Tuning an antibody against an archaeal thioredoxin family protein

The target, a thioredoxin family protein from Archaea: MKDIKIKVVGPQNPCKRCKATKSVVEEAVHQHFTSAQQEHITITHVDVSAPETIEAYGLLDTPAVVINDTIVSEGEIPKTDYIKRKLLEFHE

The starting binder, an antibody Fv: VH: QVQLKQSGAELMKPGASVKISCKATGYVSKNSSVEWVKQRPGHGLEWIGEIFPSVGVTNYNEKFKGKATLTADTSSNTAYMQLSSLTSEDSAVYYCARDPYLSPRDDDNGGFAFWGQGTSVTVSS VL: DIQLTQSPASLSASVGETVTITCRASGNILKYLAWYQQKQGKSPQLLVYNANNLADGVPSRFSGSGSGTQYSLKINSLQPEDFGNYYCQHLSILPTTFGGGTKLELK

Backbone model:
């Protein structure tokens, strides 16, 4: 299984919508992947205003979700089913 | 303008459960959370927890885990809090509140801008 | 958990005076602090968010300030409608907590 890197992008300071988004992403991963497959999946929080984030993705509307450097959602907390469908595109 | 209307006062017996509703009217952002707060004389304001209605994500104050259960019905713009196994310590006024979710720069921790009128719960002895 | 200590617990003042209420956090809350007014028998009302931003409709005689662990609410030229209870709240990390309150009474 290819590695899947999931970034939840938001302000460096506490971000309750980013935390809710991370919960959605975690739920989608747990619902779709086995424990063994989940060892290939990372979920991290990334500062939207960090120079490296802006350089890679530009100034995103938060909360945002990036999967293997593809922006899949921004400016909203995504639904779990949507994230599951996007993860299938990277799992193949 | 957002308005929050809570269900009416409740007189309950010890050991019972109660469900308090909080209905929003007016525009509500899908990124907005519903917050629940307990107020007793002498104990100030205590945050119980929050729910993000669009996705059903909840966060609880550890003190209220097992006591409070938060749910929401997006079709009716109504959030609910159930309090279980009631004791006299659960006698309080309970508020729902919402943040406005303004913009990334203004909104992430912008405080509770909208409050319901409060629901008094009294647990008899 | 972050604890908030409000001072003073009560305060007597006259119409036209300027008062300051303080809120001290047990850890850095990065200006994620709100202030609320609550009148007897009513819901809290947001006055200030993010330490120094006035909420919509709040008179300019209210102002918030502070950083790190020390925050203040200042009320210039008190009006009769300003008497009541005031609470600070941090929103930096869960659980969000409230200060113990300050009762502002007419002298």

The site includes a helix carrying Lys16, Arg17, Ala20, Ser23 and Val24, along with loops around Pro14, Asp61 and Ile77. Target residues have no prefix, while H: and L: mark the binder's heavy and light chains, numbered sequentially along each. Every structure and outcome here is a model's prediction, and none comes from an experiment. Each round is compared with the parent sequence, the best design so far.

1. Q: Imagine a binder that differs from the parent sequence only by L:Thr96Trp, in CDR-L3, where threonine has no stable target contact. How would its predicted affinity compare? A: It is roughly unchanged. The tryptophan lies against Lys16 and the L:Ser92 backbone gains a hydrogen bond to Lys19, but the added contacts bring no clear benefit. The parent sequence stays.

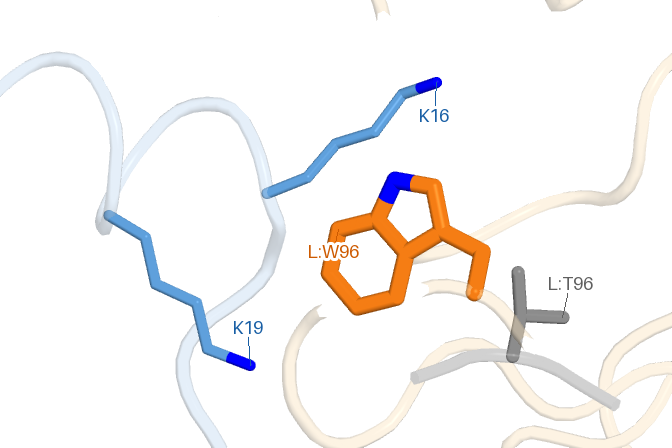
L:Thr96Trp with Lys16 and Lys19, showing the old side chain in gray, the new one in orange and target residues in blue. The close-ups each come from a single predicted structure, whose polar contacts are dashed; the text follows the consensus of the predictions, so the two can differ.

2. Q: L:Ile29, in CDR-L1, has no lasting contact with the target. True or false: L:Ile29Val changes predicted binding very little. A: True. Valine also stays off the target, so trimming one carbon here probably matters little. The substitution is not kept.

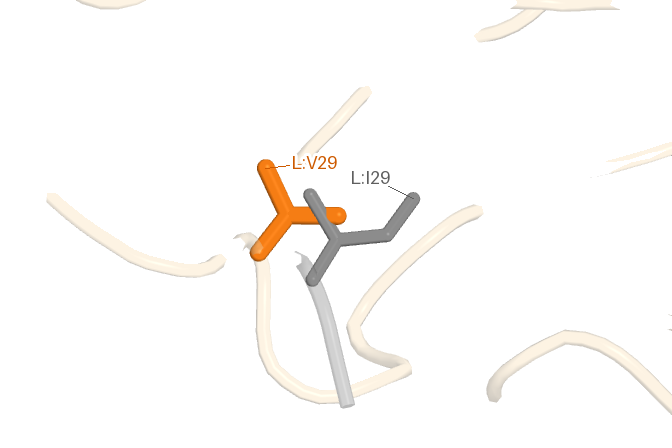
L:Ile29Val, with no target residue near enough to draw.

3. Q: Consider L:Leu94Asp, in CDR-L3, where leucine only grazes Lys19. Does it raise, lower or preserve predicted binding? A: It raises it greatly. Aspartate forms a salt bridge with Lys19, and a negative charge likely suits this lysine-rich helix better than a hydrophobic side chain does. This becomes the parent sequence.

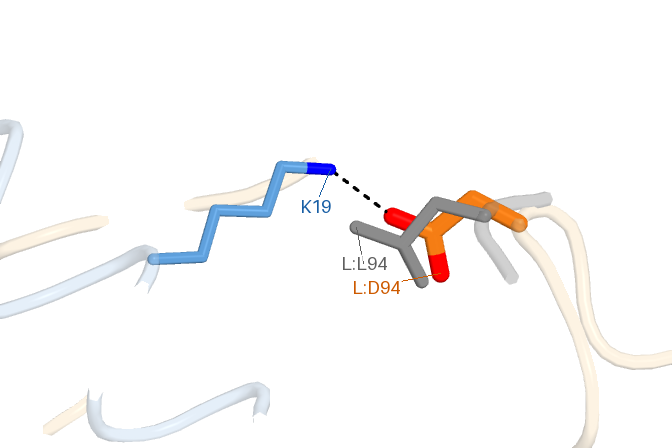
L:Leu94Asp with Lys19.

4. Q: In CDR-H3, H:Tyr101 rests against Arg17 and hydrogen-bonds to the Thr62 backbone, while H:Arg105 touches Leu59 and forms a salt bridge with Asp61. Does H:Tyr101Arg + H:Arg105Val weaken or strengthen the modelled association? A: It weakens it sharply. Neither new residue holds a contact, and Arg17 loses its bonds to H:Asn31 and H:Asp99. Charge repulsion near Arg17 and the loss of a partner for Asp61 could both contribute. The pair is dropped.

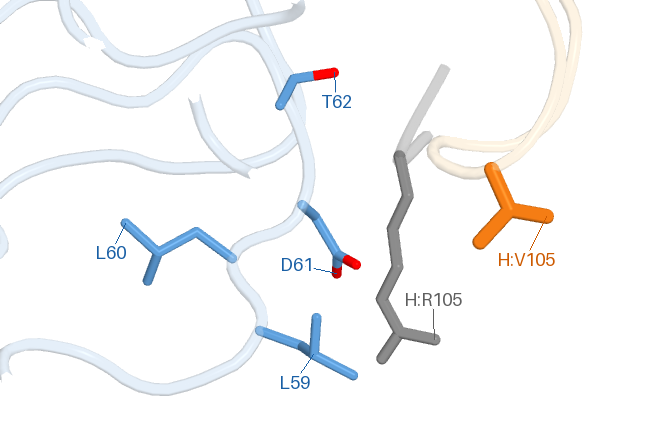
H:Arg105Val with Leu59, Leu60, Asp61 and Thr62.

5. Q: H:Ser33, in CDR-H1, hydrogen-bonds to Lys16, and L:Ser92, in CDR-L3, brushes Pro14. Would H:Ser33Arg + L:Ser92Ala disrupt predicted binding? A: Yes, it deteriorates. Arginine presses against Lys16 without the hydrogen bond, alanine has no stable contact, and the salt bridge from H:Glu35 to Lys16 disappears. A bulky cation may be a poor neighbor for this lysine, though the two substitutions cannot be separated. Neither is kept.

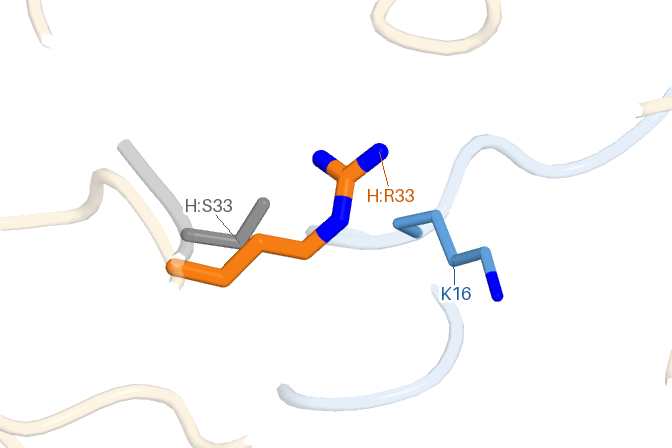
H:Ser33Arg with Lys16.

6. Q: Picture the parent sequence with H:Ser33Ala + H:Arg105Ser, replacing a hydrogen-bond partner of Lys16 and the arginine that meets Leu59 and Asp61. How would its computed affinity compare? A: It is lower. Alanine has no hydroxyl to offer Lys16, and serine hardly reaches Asp61. Either lost polar interaction could account for the decline, and the parent sequence stands.

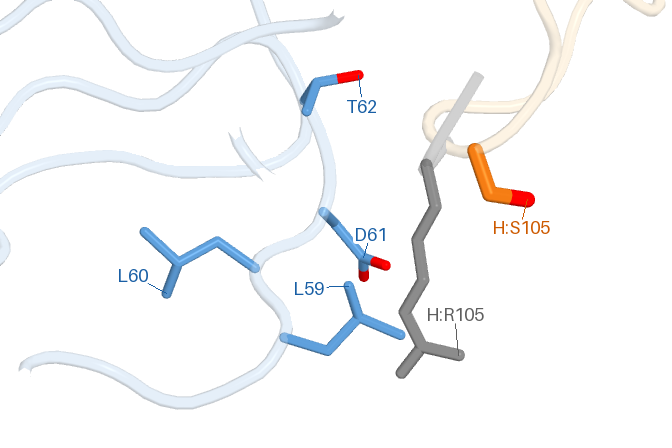
H:Arg105Ser with Leu59, Leu60, Asp61 and Thr62.

7. Q: H:Pro104, in CDR-H3, sits against Asp61 and hydrogen-bonds to Thr62 through its backbone. True or false: H:Pro104Tyr has little effect on predicted binding. A: False; it deteriorates. Tyrosine keeps the same contacts, so they do not explain the result. Proline's rigidity may help hold the loop in shape, and it stays.

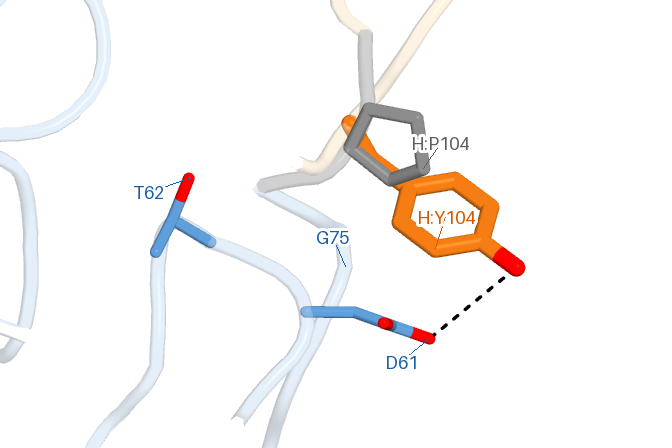
H:Pro104Tyr with Asp61, Thr62 and Gly75.

8. Q: Consider H:Phe52Val + L:Tyr32Trp. The CDR-H2 phenylalanine nestles among Lys16, Arg17, Ala20 and Ile77, and the CDR-L1 tyrosine lies against Asn13 and Pro14. Is predicted binding raised, lowered or preserved? A: It is lowered greatly. The model cannot place the binder with confidence, so there are no new contacts to read. Valine may be too small to stand in for the ring, but the tryptophan could also contribute. Both are discarded.

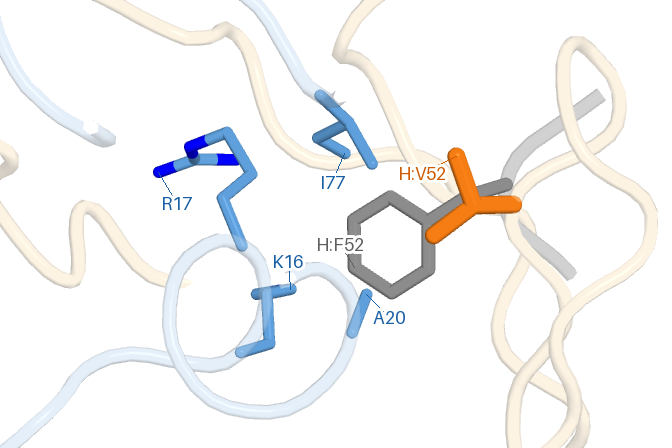
H:Phe52Val with Lys16, Arg17, Ala20 and Ile77.

9. Q: H:Asp99, in CDR-H3, forms salt bridges with Lys16 and Arg17, and L:Tyr32 touches Asn13 and Pro14. Does H:Asp99Val + L:Tyr32Trp weaken or strengthen the predicted association? A: It does neither. Valine loses the salt bridges, tryptophan shifts to Cys15, and H:Lys30 gains a backbone hydrogen bond to Arg17. The contacts do not readily explain why the loss is tolerated. Tryptophan's acceptability here casts suspicion on H:Phe52Val in round 8. The parent sequence is unchanged.

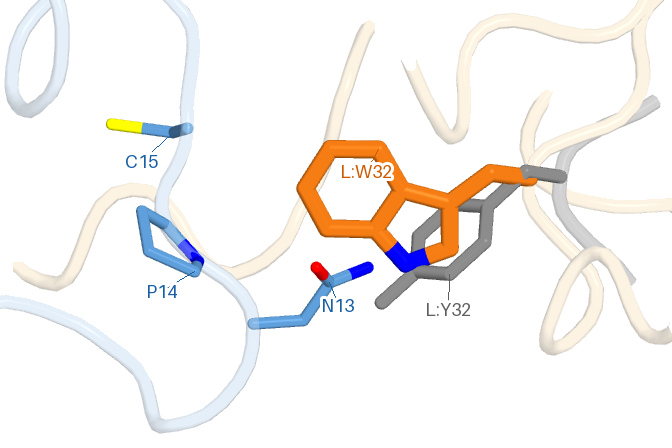
L:Tyr32Trp with Asn13, Pro14 and Cys15.

10. Q: H:Phe52 meets Lys16, Arg17, Ala20 and Ile77, while H:Tyr101 meets Arg17 and the Thr62 backbone. Would H:Phe52Leu + H:Tyr101Ile disrupt modelled binding? A: Yes, severely, and no reliable binding arrangement emerges. Both rings adjoin Arg17, and flat aromatic faces may suit an arginine better than branched aliphatic groups do. Which loss matters more is unresolved, and the pair is rejected.

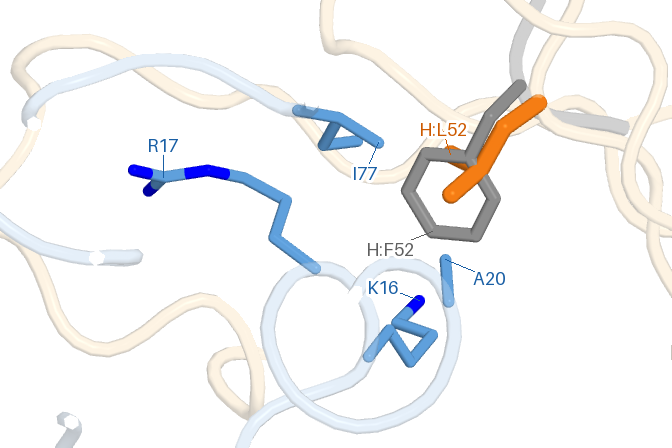
H:Phe52Leu with Lys16, Arg17, Ala20 and Ile77.

11. Q: Imagine H:Pro100Arg + L:Thr96Trp, at CDR-H3 and CDR-L3 positions that have no stable target contact. How would predicted affinity compare with the parent sequence? A: It is higher. Tryptophan lies against Lys16, while arginine stays off the target. Nearby, H:Pro104 reaches Gly75 and H:Asn109 reaches Pro14, suggesting that CDR-H3 settles differently. Tryptophan alone was neutral in round 1, but on an earlier parent sequence, so the credit belongs to the pair. Both are carried forward.

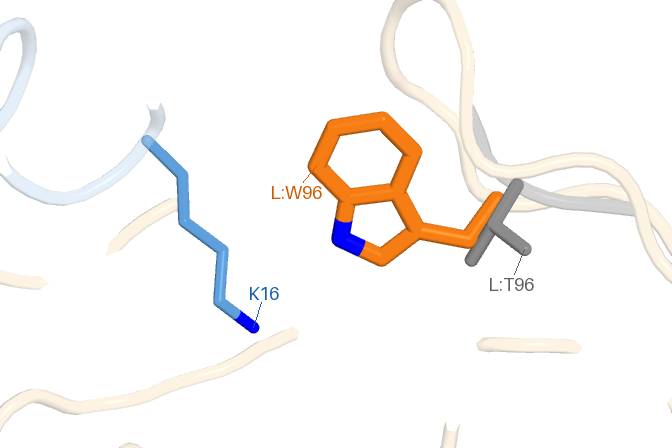
L:Thr96Trp with Lys16.

12. Q: H:Lys30 and H:Glu35, in CDR-H1, form salt bridges with Glu76 and Lys16, respectively. True or false: H:Lys30Ser + H:Glu35Tyr barely alters predicted binding. A: False; it deteriorates greatly. Serine lets go of Glu76, and tyrosine offers Lys16 a hydrogen bond without a countercharge. Lost charge pairing is the likely cause, though each position's share is unknown. The parent sequence stays.

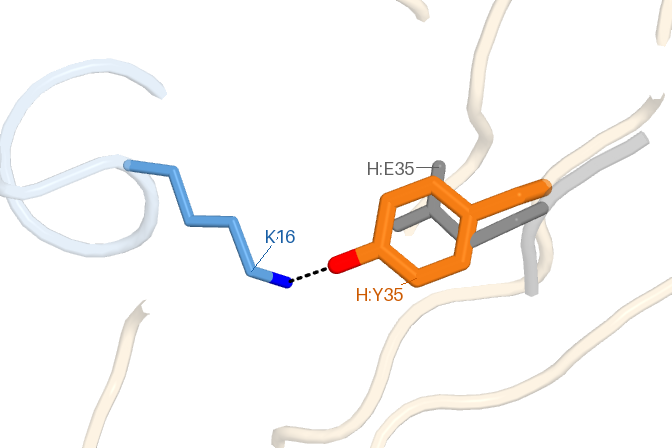
H:Glu35Tyr with Lys16.

13. Q: Consider H:Tyr101Lys + H:Arg105Met, where tyrosine leans on Arg17 and arginine pairs with Asp61. Does it raise, lower or preserve computed binding? A: It lowers it. Lysine still touches Arg17 but brings a like charge, and methionine has no stable contact. Either change could plausibly hurt, and neither is adopted.

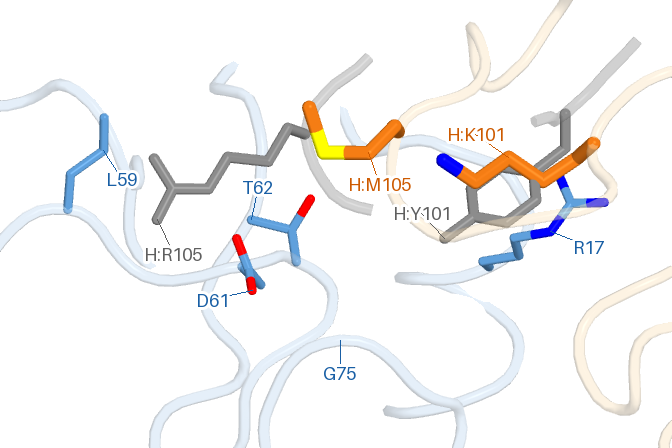
H:Tyr101Lys + H:Arg105Met with Arg17, Leu59, Asp61, Thr62 and Gly75.

14. Q: With H:Ser33 hydrogen-bonded to Lys16 and H:Arg105 paired with Asp61, does H:Ser33Leu + H:Arg105Lys weaken or strengthen the predicted association? A: It weakens it. Leucine touches Lys16 but cannot hydrogen-bond through its side chain, and H:Asp99 loses its salt bridge to that lysine. The new lysine fails to hold Asp61, suggesting that positive charge alone does not secure this contact. The pair is set aside.

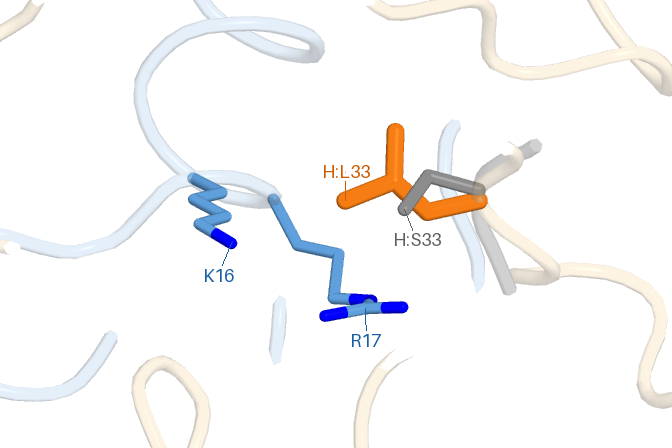
H:Ser33Leu with Lys16 and Arg17.

15. Q: H:Val55, in CDR-H2, fits against Val24, Ile77 and Lys79. Would H:Val55Ile disrupt predicted binding? A: Yes, it declines. Isoleucine keeps Ile77 and Lys79 but loses Val24. Even one extra carbon seems to spoil the fit in this largely hydrophobic patch, so valine remains.

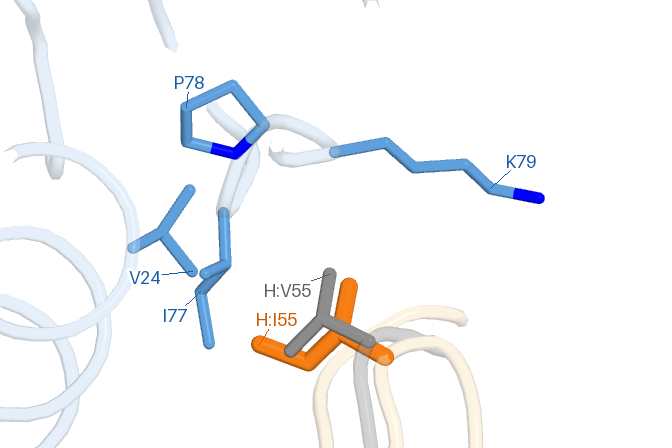
H:Val55Ile with Val24, Ile77, Pro78 and Lys79.

16. Q: Picture H:Phe52Trp + H:Pro104Asn. The phenylalanine contacts Lys16, Arg17, Ala20 and Ile77, and the proline touches Asp61 and Gly75 while its backbone bonds to Thr62. How would expected affinity compare? A: It is lower. Tryptophan retains the same neighbors, whereas asparagine only skims Asp61 and loses the Thr62 bond. That fits the idea that proline shapes the loop, though the larger ring may also carry a cost. Neither is kept.

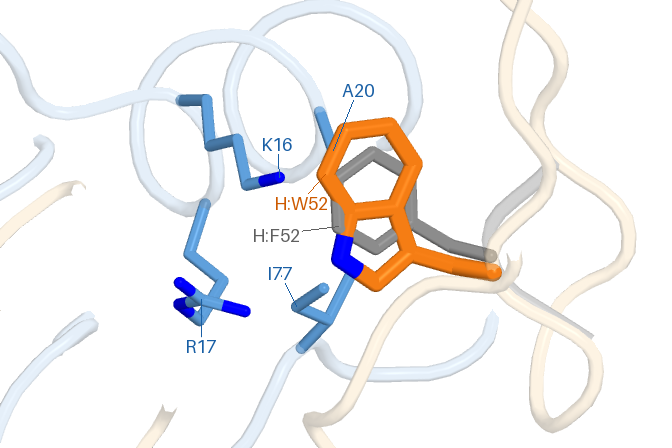
H:Phe52Trp with Lys16, Arg17, Ala20 and Ile77.

17. Q: H:Arg105 forms a salt bridge with Asp61, and L:Tyr32 rests on Pro14. True or false: H:Arg105Asn + L:Tyr32Phe changes predicted binding very little. A: True. Asparagine hydrogen-bonds to Asp61 and phenylalanine keeps the Pro14 contact. A neutral donor can apparently serve Asp61, and the tyrosine hydroxyl seems dispensable in this pairing. The parent sequence stands.

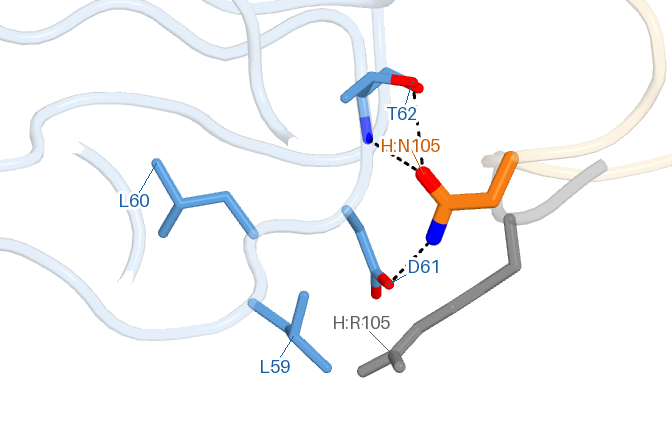
H:Arg105Asn with Leu59, Leu60, Asp61 and Thr62.

18. Q: Consider H:Asn31Asp, in CDR-H1. Asparagine touches Glu76, bonds to Arg17 through its own backbone, and hydrogen-bonds to the backbones of Gly75 and Ile77. Is modelled binding raised, lowered or preserved? A: It is preserved. Aspartate loses the Gly75 bond but keeps the others and settles against Arg17 and Ile77, while H:Lys30 gains a bond to the Ile77 backbone. Gains and losses may cancel, and the substitution is not adopted.

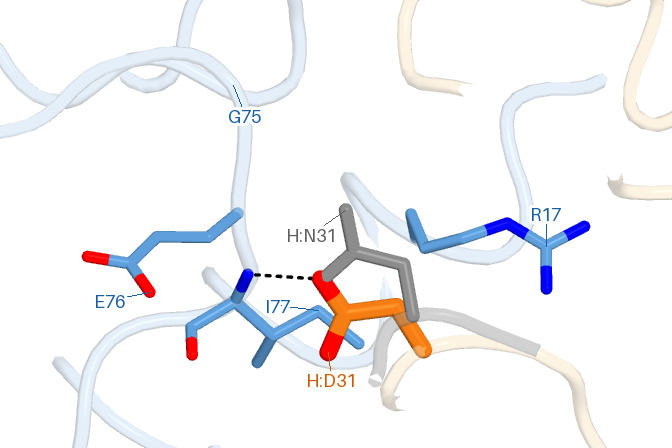
H:Asn31Asp with Arg17, Gly75, Glu76 and Ile77.

The best design comes from round 11 and carries L:Leu94Asp + H:Pro100Arg + L:Thr96Trp. It is predicted to bind far better than the starting antibody, with a confidently modelled interface.

Its sequence: VH: QVQLKQSGAELMKPGASVKISCKATGYVSKNSSVEWVKQRPGHGLEWIGEIFPSVGVTNYNEKFKGKATLTADTSSNTAYMQLSSLTSEDSAVYYCARDRYLSPRDDDNGGFAFWGQGTSVTVSS VL: DIQLTQSPASLSASVGETVTITCRASGNILKYLAWYQQKQGKSPQLLVYNANNLADGVPSRFSGSGSGTQYSLKINSLQPEDFGNYYCQHLSIDPWTFGGGTKLELK

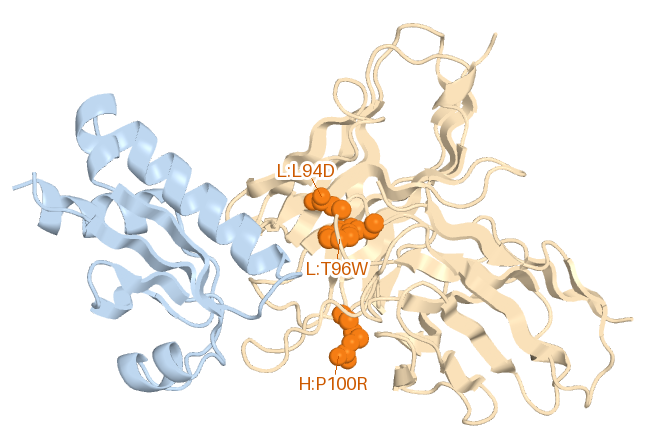
The final complex, with the target in pale blue, the binder in pale orange and side chains that differ from the start as orange spheres.

So what does this target want? The predictions favor acidic and aromatic residues around its basic helix. Lys16 is met by H:Glu35, H:Glu50, H:Asp99, the small hydroxyl of H:Ser33 and the ring of L:Trp96. Arg17 is met by H:Asp99, H:Asp107, H:Phe52 and H:Tyr101, although H:Asp99 proved replaceable in one pairing. An acid at L:94 gives the largest predicted gain, even though its salt bridge to Lys19 is not among the final model's stable contacts. H:Arg100 helps in company with L:Trp96, perhaps indirectly.

Away from that helix's charges, the predictions favor a compact valine at H:55, proline at H:104, lysine at H:30 facing Glu76, and a side chain at H:105 that actually bonds to Asp61, as arginine and asparagine do. There appears to be latitude for asparagine or aspartate at H:31 and for different aromatic rings at L:32.

The predictions argue against enlarging H:Val55 or replacing H:Pro104. They also disfavor removing the rings at H:52 and H:101, putting positive charge at H:33 or H:101, losing the H:Ser33 hydroxyl, and giving up the H:Lys30 and H:Glu35 salt bridges together. These latter cautions come from paired substitutions, so the role of each single position is less certain.